# Mutating a nanobody against YtxJ

The target was the bacillithiol system redox-active protein YtxJ.

Target sequence: MNMTKVETIEELEVLVEKNEPYVLFKHSTTCPISHGAYTEFQAYCSEERAVPAYCLYVQDARDVSNRVAEQYSIKHESPQVLYIKDGMVVWNTSHWNIKKDALEENIK

Starting nanobody, numbered sequentially along the chain: QVQLVESGGGLVQPGGSLRLSCAASGRTFDIYAVNWVRQPPGKGLEWVSGIMVNEPGTVYADSVEGRFTIIRDNDKKMVYLQMTSLKTEDTAVYYCAKDYGDDDRTLEELVSEGQGTQVTVSS

Predicted starting complex, target first:
């Protein structure tokens, strides 16, 4: 699994300060759509990708989830995928639109 | 207000089958999804399966996929969990929990309203 879990503000700050491209998946552990999206994101991450992948579980890291929305001026959704490059969200998608094919097409 | 009541638990041998029921009362069109959540003895809560109420969609935890089937009957206001090929690790109290779709509640918050139904898988 080529995906790293982010659990703390300090872990997020490392990503922000490094300022290299990454993709972040926000998972809601009590949402059936999010469990389906998680399967799609795992399938995307099962192959080696140039852009590092991260996830957070909203229920376990609400402070991190809130800080992501503030840091990048993006509306919180769950499930949500954010592609971050040059300190900004350059592509995002949510809910039923989180599909392996969409991730492959938009995160390069 | 919607209330959910679980039933159908019992003692079953490994490899056996059991069907849990979740009866809803009140206005069910406000519910986005229904989840089955379980608590194994001495452990925390874990999500098992979910079904969308007003649109197609079912999802399963990896540990139960292929063995459990979640089913809804909107006319009877029922959700079922059909369990087959049961294992001792499926022993738990099972809760059905409503999801209103946009508040990211924890598993603990979801199940706080139910009594649950005990499933014991033992030889």

All statements about binding rest on computed assessments of predicted structures, not on measurements.

## The CDR3 loop near target Thr30, Gln59 and Arg62

The first candidate changed nanobody Thr106, which rested against target Gln59, to Tyr. The calculation disfavored it relative to its parent, the starting design. No reliable pose emerged, perhaps because the ring needed more room than threonine.

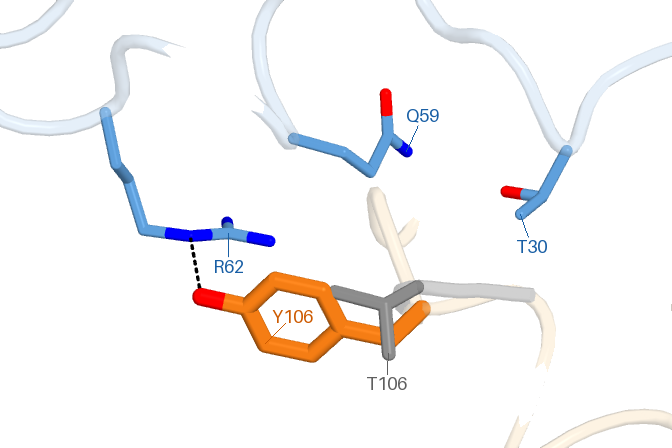
Thr106 to Tyr, with the old side chain gray, the new one orange, and target Thr30, Gln59 and Arg62 blue. Dashes in these pictures mark polar contacts in a single prediction; some don't hold up in repeat predictions, and the text doesn't count them.

Nanobody Arg105, whose backbone hydrogen-bonded to target Thr30 and Gln59, was mutated to Asn. The result was a predicted loss, with an uncertain placement. Asparagine offers the same backbone groups, so the old contacts did not explain it.

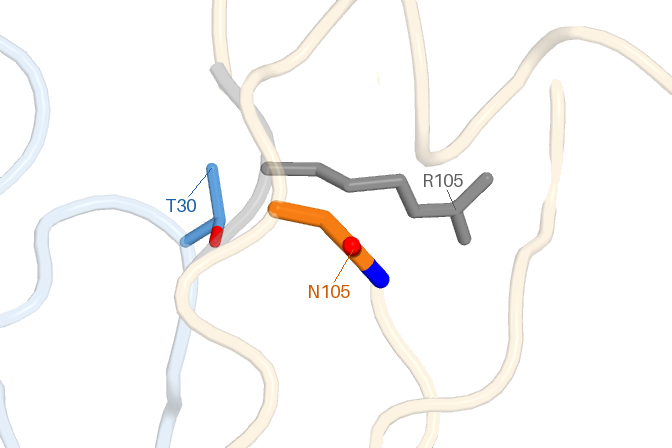
Arg105 to Asn, beside target Thr30.

Asp103 to Tyr altered a nanobody residue that only grazed target Arg62. This candidate was less likely to bind, by the model, and its pose was unresolved. The loop may have needed aspartate's small size or charge.

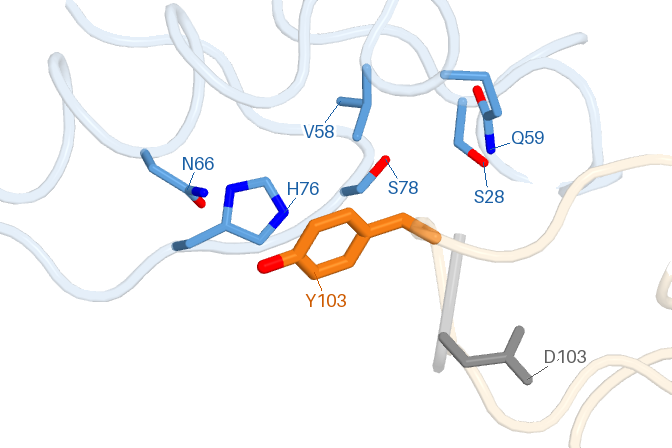
Asp103 to Tyr, with target residues including Val58, Gln59, His76 and Ser78.

Nanobody Leu110 lay against target Thr30 and was changed to Ser. A predicted loss followed. No dependable pose was found, but small, polar serine probably could not cover the threonine's methyl group as leucine could.

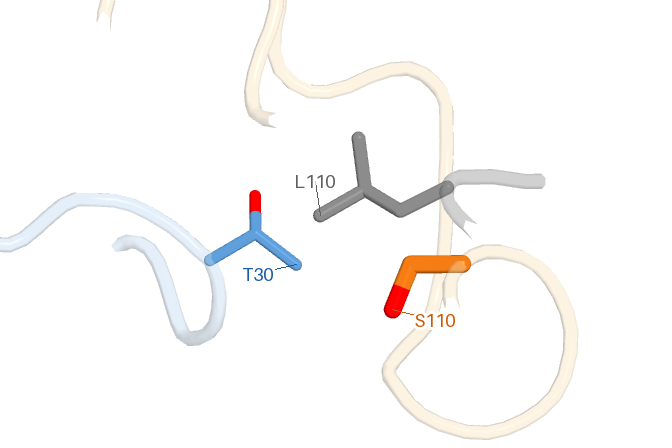
Leu110 to Ser, near target Thr30.

## The surface around target Pro32 and the neighboring loop

Nanobody Asn35, hydrogen-bonded to the backbone of target Thr30, became Asp. The calculation disfavored the mutation and left the geometry in doubt. An amide can donate a hydrogen bond to a backbone carbonyl whereas a carboxylate cannot, which may account for the loss.

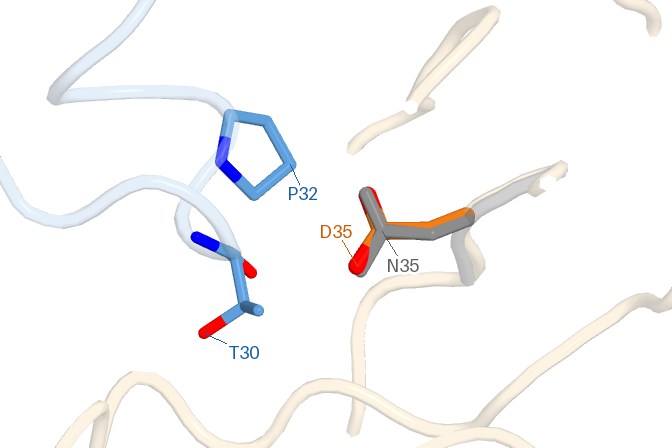
Asn35 to Asp, overlaid on the parent's pose, with target Thr30 and Pro32.

Gly50 to Tyr placed a ring where the nanobody had only brushed target Pro32. By the model, binding became less likely. The complex was poorly defined, possibly because the space beside glycine could not hold a large side chain.

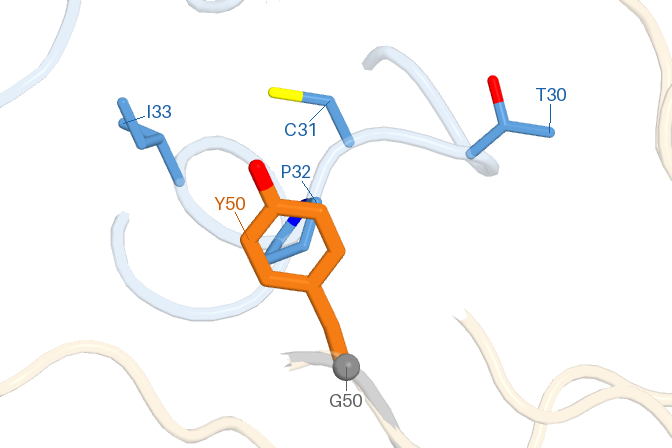
Gly50 to Tyr, overlaid on the parent's pose, with target Thr30, Cys31, Pro32 and Ile33.

Nanobody Asp103, in marginal contact with target Arg62, was next mutated to Trp. This was a predicted loss, without a trustworthy pose. Like tyrosine, tryptophan added bulk and removed charge, and either could have been responsible.

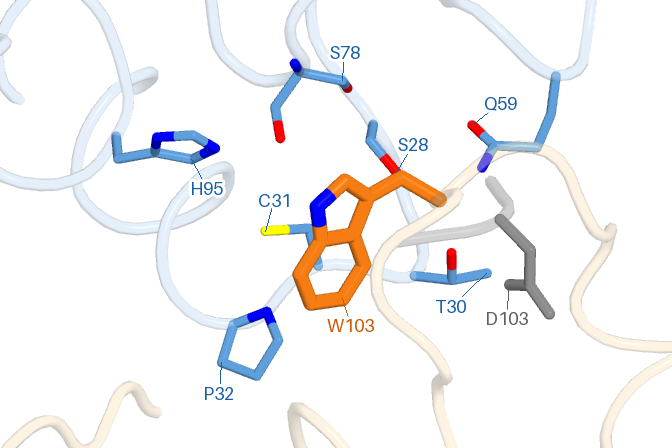
Asp103 to Trp, with target residues including Ser28, Thr30, Pro32 and Gln59.

Val59 to Leu lengthened a nanobody side chain lying against target Pro32 and His35. The candidate was disfavored by the calculation and could not be placed reliably. Both residues are hydrophobic, so the difference probably lay in size or branching.

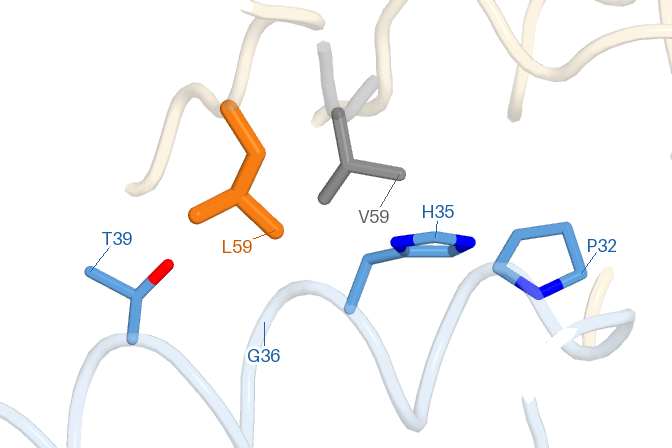
Val59 to Leu, with target Pro32, His35, Gly36 and Thr39.

## The polar site at target His76 and Ser78

Nanobody Asp104 was changed to Asn. The aspartate had hydrogen-bonded to target Ser28, His76 and Ser78, leaned on Val58, and bonded through its backbone to Gln59 and Arg62. The calculation favored this candidate, which became the parent.

Asn104 only skimmed target Arg62. Instead, nanobody Asp103 now met target Val58 and made a backbone hydrogen bond to Arg62, while nanobody Asp99 settled against target Pro32. Nanobody Tyr32 lost contact with target Ile33, and nanobody Arg105 lost its backbone bond to target Thr30. Removing one charge from a run of aspartates may have let the loop rearrange, bringing Asp103 into its neighbor's place.

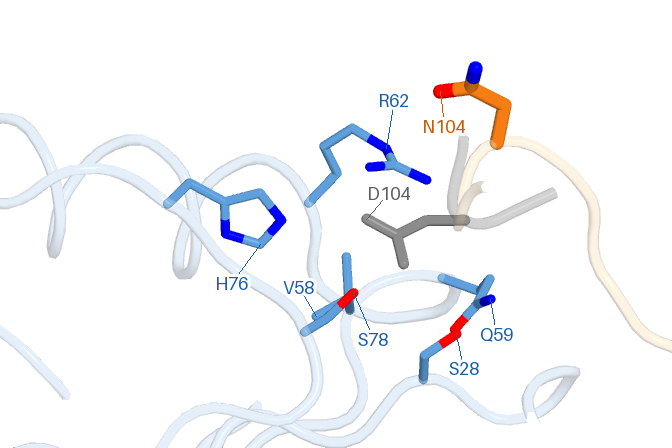
Asp104 to Asn, with target Ser28, Val58, Gln59, Arg62, His76 and Ser78.

In this parent, nanobody Arg105 still made a backbone hydrogen bond to target Gln59, and it was mutated to Pro. The predicted loss was large, and no credible pose remained. Proline lacks a backbone NH and restricts the chain, so it may have broken that bond or distorted the loop.

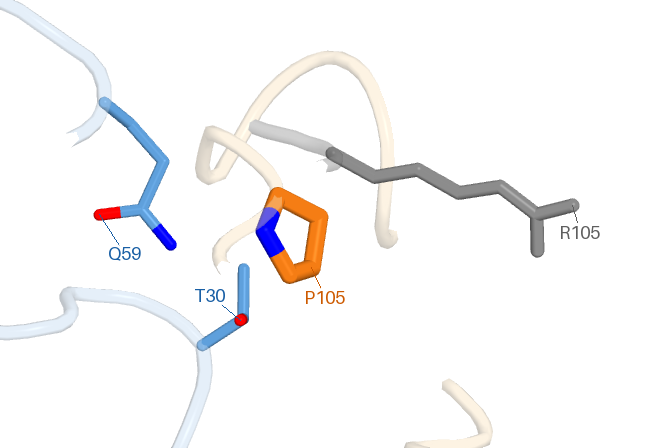
Arg105 to Pro, overlaid on the parent's pose, with target Thr30 and Gln59.

## The nonpolar patch at target Pro32 and Ile33

Asp99 to Val replaced a nanobody residue resting on target Pro32. By the model, the candidate was far less likely to bind. Its pose was uncertain, though valine's branching next to the backbone may have fitted poorly at the base of the loop.

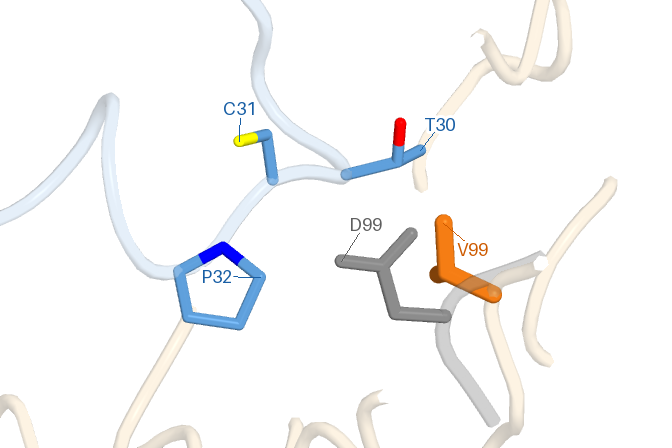
Asp99 to Val, with target Thr30, Cys31 and Pro32.

Nanobody Met52, then touching target Pro32, Ile33 and Trp96, was changed to Ile. This brought a predicted gain and was carried forward with Asn104. Ile52 kept only the Ile33 contact, but nanobody Tyr32 returned to target Ile33 and nanobody Val59 reached target Trp96. The shorter, stiffer hydrophobic side chain plausibly let its neighbors fit more closely.

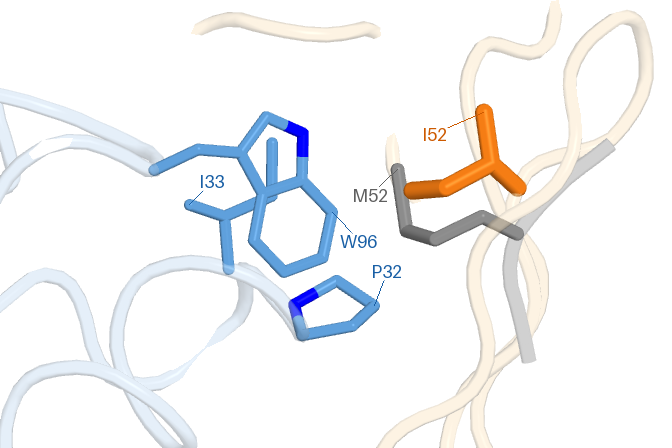
Met52 to Ile, with target Pro32, Ile33 and Trp96.

## CDR3 between target His76 and Thr30

Nanobody Asp103 was mutated to Thr. By now it lay against target Val58, hydrogen-bonded to His76 and Ser78, and held Arg62 through a salt bridge and a backbone hydrogen bond. The calculation strongly disfavored the mutation and gave no reliable pose. Neutral threonine could not form the salt bridge and probably could not reach the same polar partners.

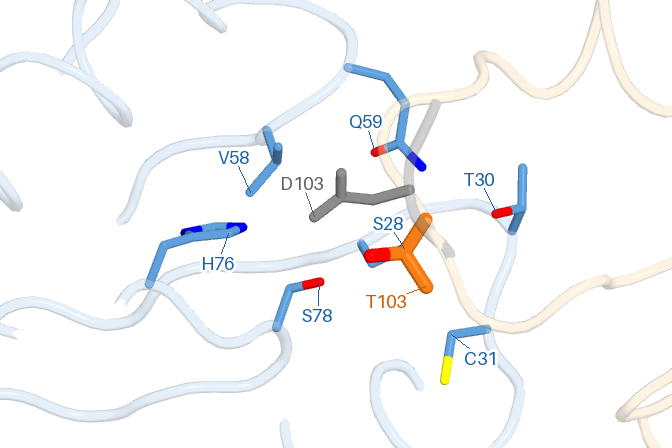
Asp103 to Thr, overlaid on the parent's pose, with target residues including Val58, His76 and Ser78.

Leu107 to Phe enlarged a nanobody residue that sat against target Thr30. The model rated it less likely to bind. The ring touched both Thr29 and Thr30 of the target, so the contacts alone did not explain the loss.

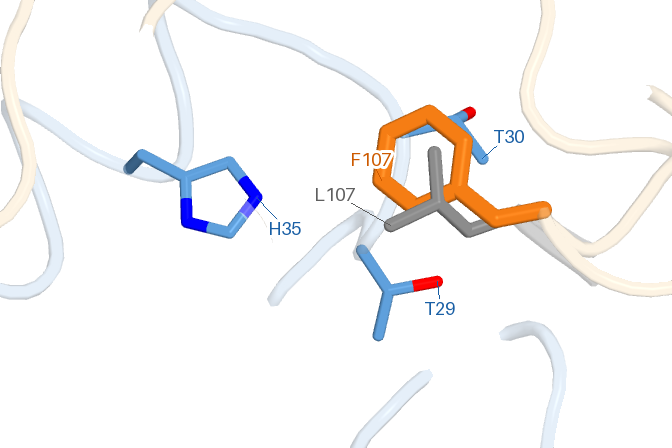
Leu107 to Phe, with target Thr29, Thr30 and His35.

Nanobody Arg105, with its backbone bond to target Gln59, was changed to Thr. The outcome was a predicted loss, although that bond survived. Together with the Asn and Pro candidates, this suggested that arginine's side chain mattered indirectly, perhaps by balancing the acidic loop's charge.

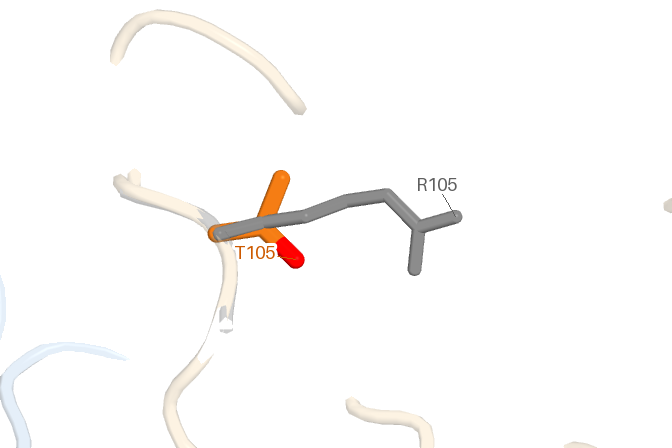
Arg105 to Thr, with no target residue near enough to be drawn.

## The target segment from Thr30 to Ile33

Ile52 to Gln put an amide where the nanobody met target Ile33. A large predicted loss resulted. Gln52 touched target Pro32 and Ile33, but nanobody Tyr32 and Val59 lost their respective contacts with target Ile33 and Trp96. Those contacts had also been absent with methionine, suggesting that isoleucine's shape supported them, and glutamine's polarity probably added a further cost.

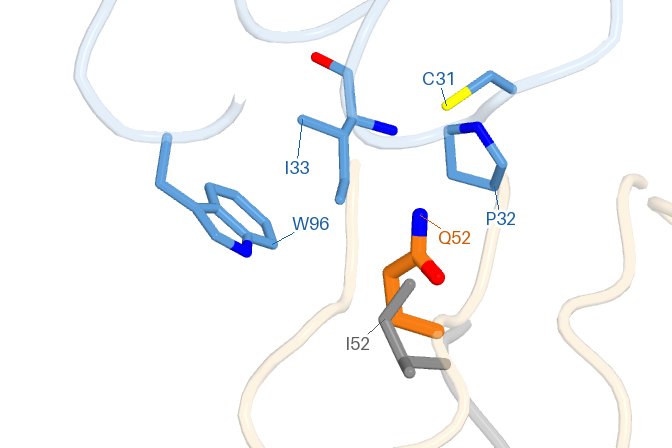
Ile52 to Gln, with target Cys31, Pro32, Ile33 and Trp96.

Nanobody Asp99, which in this parent only brushed target Thr30, Cys31 and Pro32, became Tyr. The candidate was about as likely to bind, by the model, and the parent was retained. The ring lay more fully against those residues, but nanobody Tyr32 lost target Ile33, so the effects may have cancelled. This tolerance suggested that valine's earlier loss reflected shape more than missing charge.

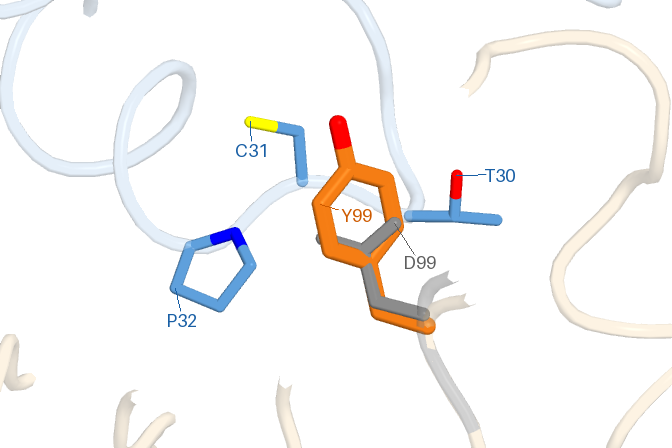
Asp99 to Tyr, with target Thr30, Cys31 and Pro32.

## Loop contacts at target Arg62 and Thr30

Asn104 to Tyr changed a nanobody residue that scarcely reached target Arg62. It was disfavored by the calculation. Tyr104 gained a backbone hydrogen bond to that arginine, and nanobody Asp99 met target Thr30, leaving the loss unexplained by the contacts.

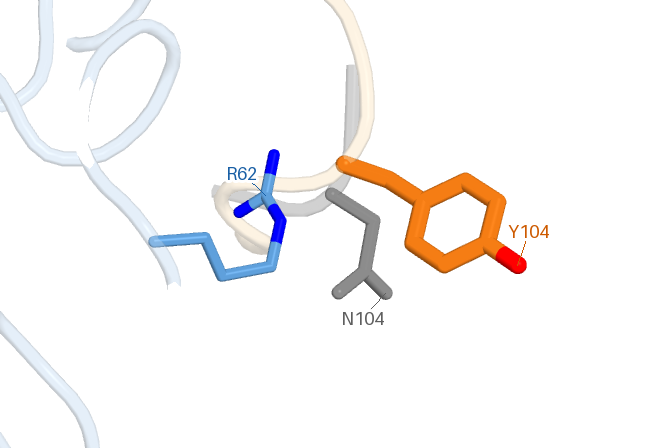
Asn104 to Tyr, beside target Arg62.

Nanobody Leu107, still against target Thr30, was mutated to Thr. Binding became far less likely, by the model, and the pose was unresolved. With phenylalanine also disfavored, the position seemed to suit a nonpolar side chain of leucine's size and shape.

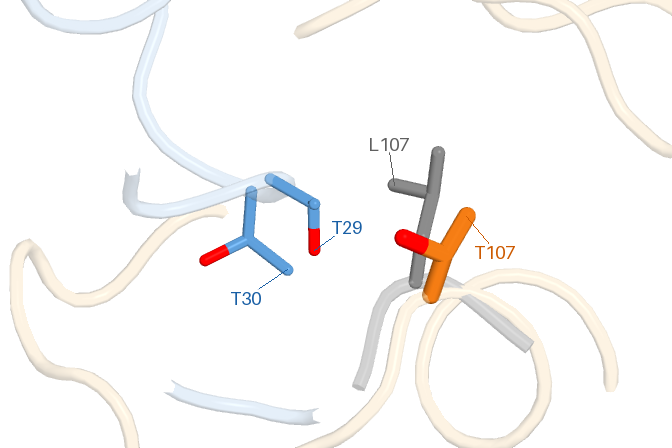
Leu107 to Thr, overlaid on the parent's pose, with target Thr29 and Thr30.

## The interface as a whole

The best design combined Met52 to Ile with Asp104 to Asn. By the model, it was far more likely to bind than the starting nanobody, although its interface was predicted with only moderate confidence.

Final sequence: QVQLVESGGGLVQPGGSLRLSCAASGRTFDIYAVNWVRQPPGKGLEWVSGIIVNEPGTVYADSVEGRFTIIRDNDKKMVYLQMTSLKTEDTAVYYCAKDYGDDNRTLEELVSEGQGTQVTVSS

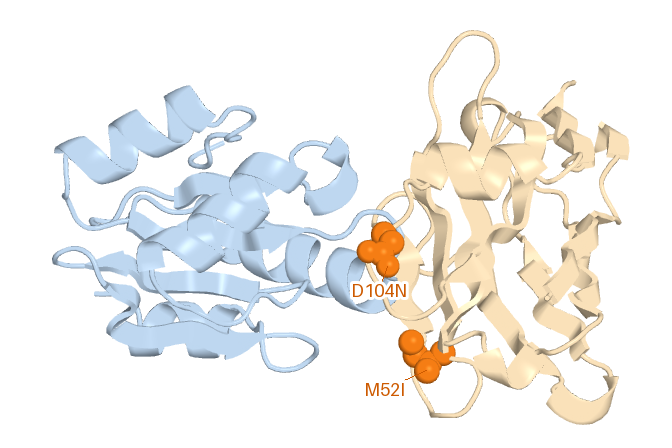
The final complex, with the target pale blue, the nanobody pale orange, and the side chains of Ile52 and Asn104 as orange spheres.

The predictions favored close-fitting, largely nonpolar cover for target Thr30, Pro32, Ile33, His35 and Trp96. On the nanobody, Ile52, Val59, Leu107 and Leu110 supplied medium-sized aliphatic side chains, alongside the untested Tyr32, Ala33 and Trp47, while Asn35 offered a neutral amide to the target backbone.

At target Arg62, His76 and Ser78, the predictions favored an aspartate at nanobody position 103, with a small, neutral asparagine beside it at 104. Nanobody Arg105 and Thr106 were preferred next to target Gln59.

The changes to avoid, by the model, were aromatic rings at nanobody positions 50, 103, 104, 106 and 107, polar replacements at 52, 107 and 110, aspartate at 35, leucine at 59, valine at 99 and proline at 105. Extra contacts at a mutated residue did not ensure a predicted gain: both retained mutations reduced that residue's own contacts while other residues gained new ones.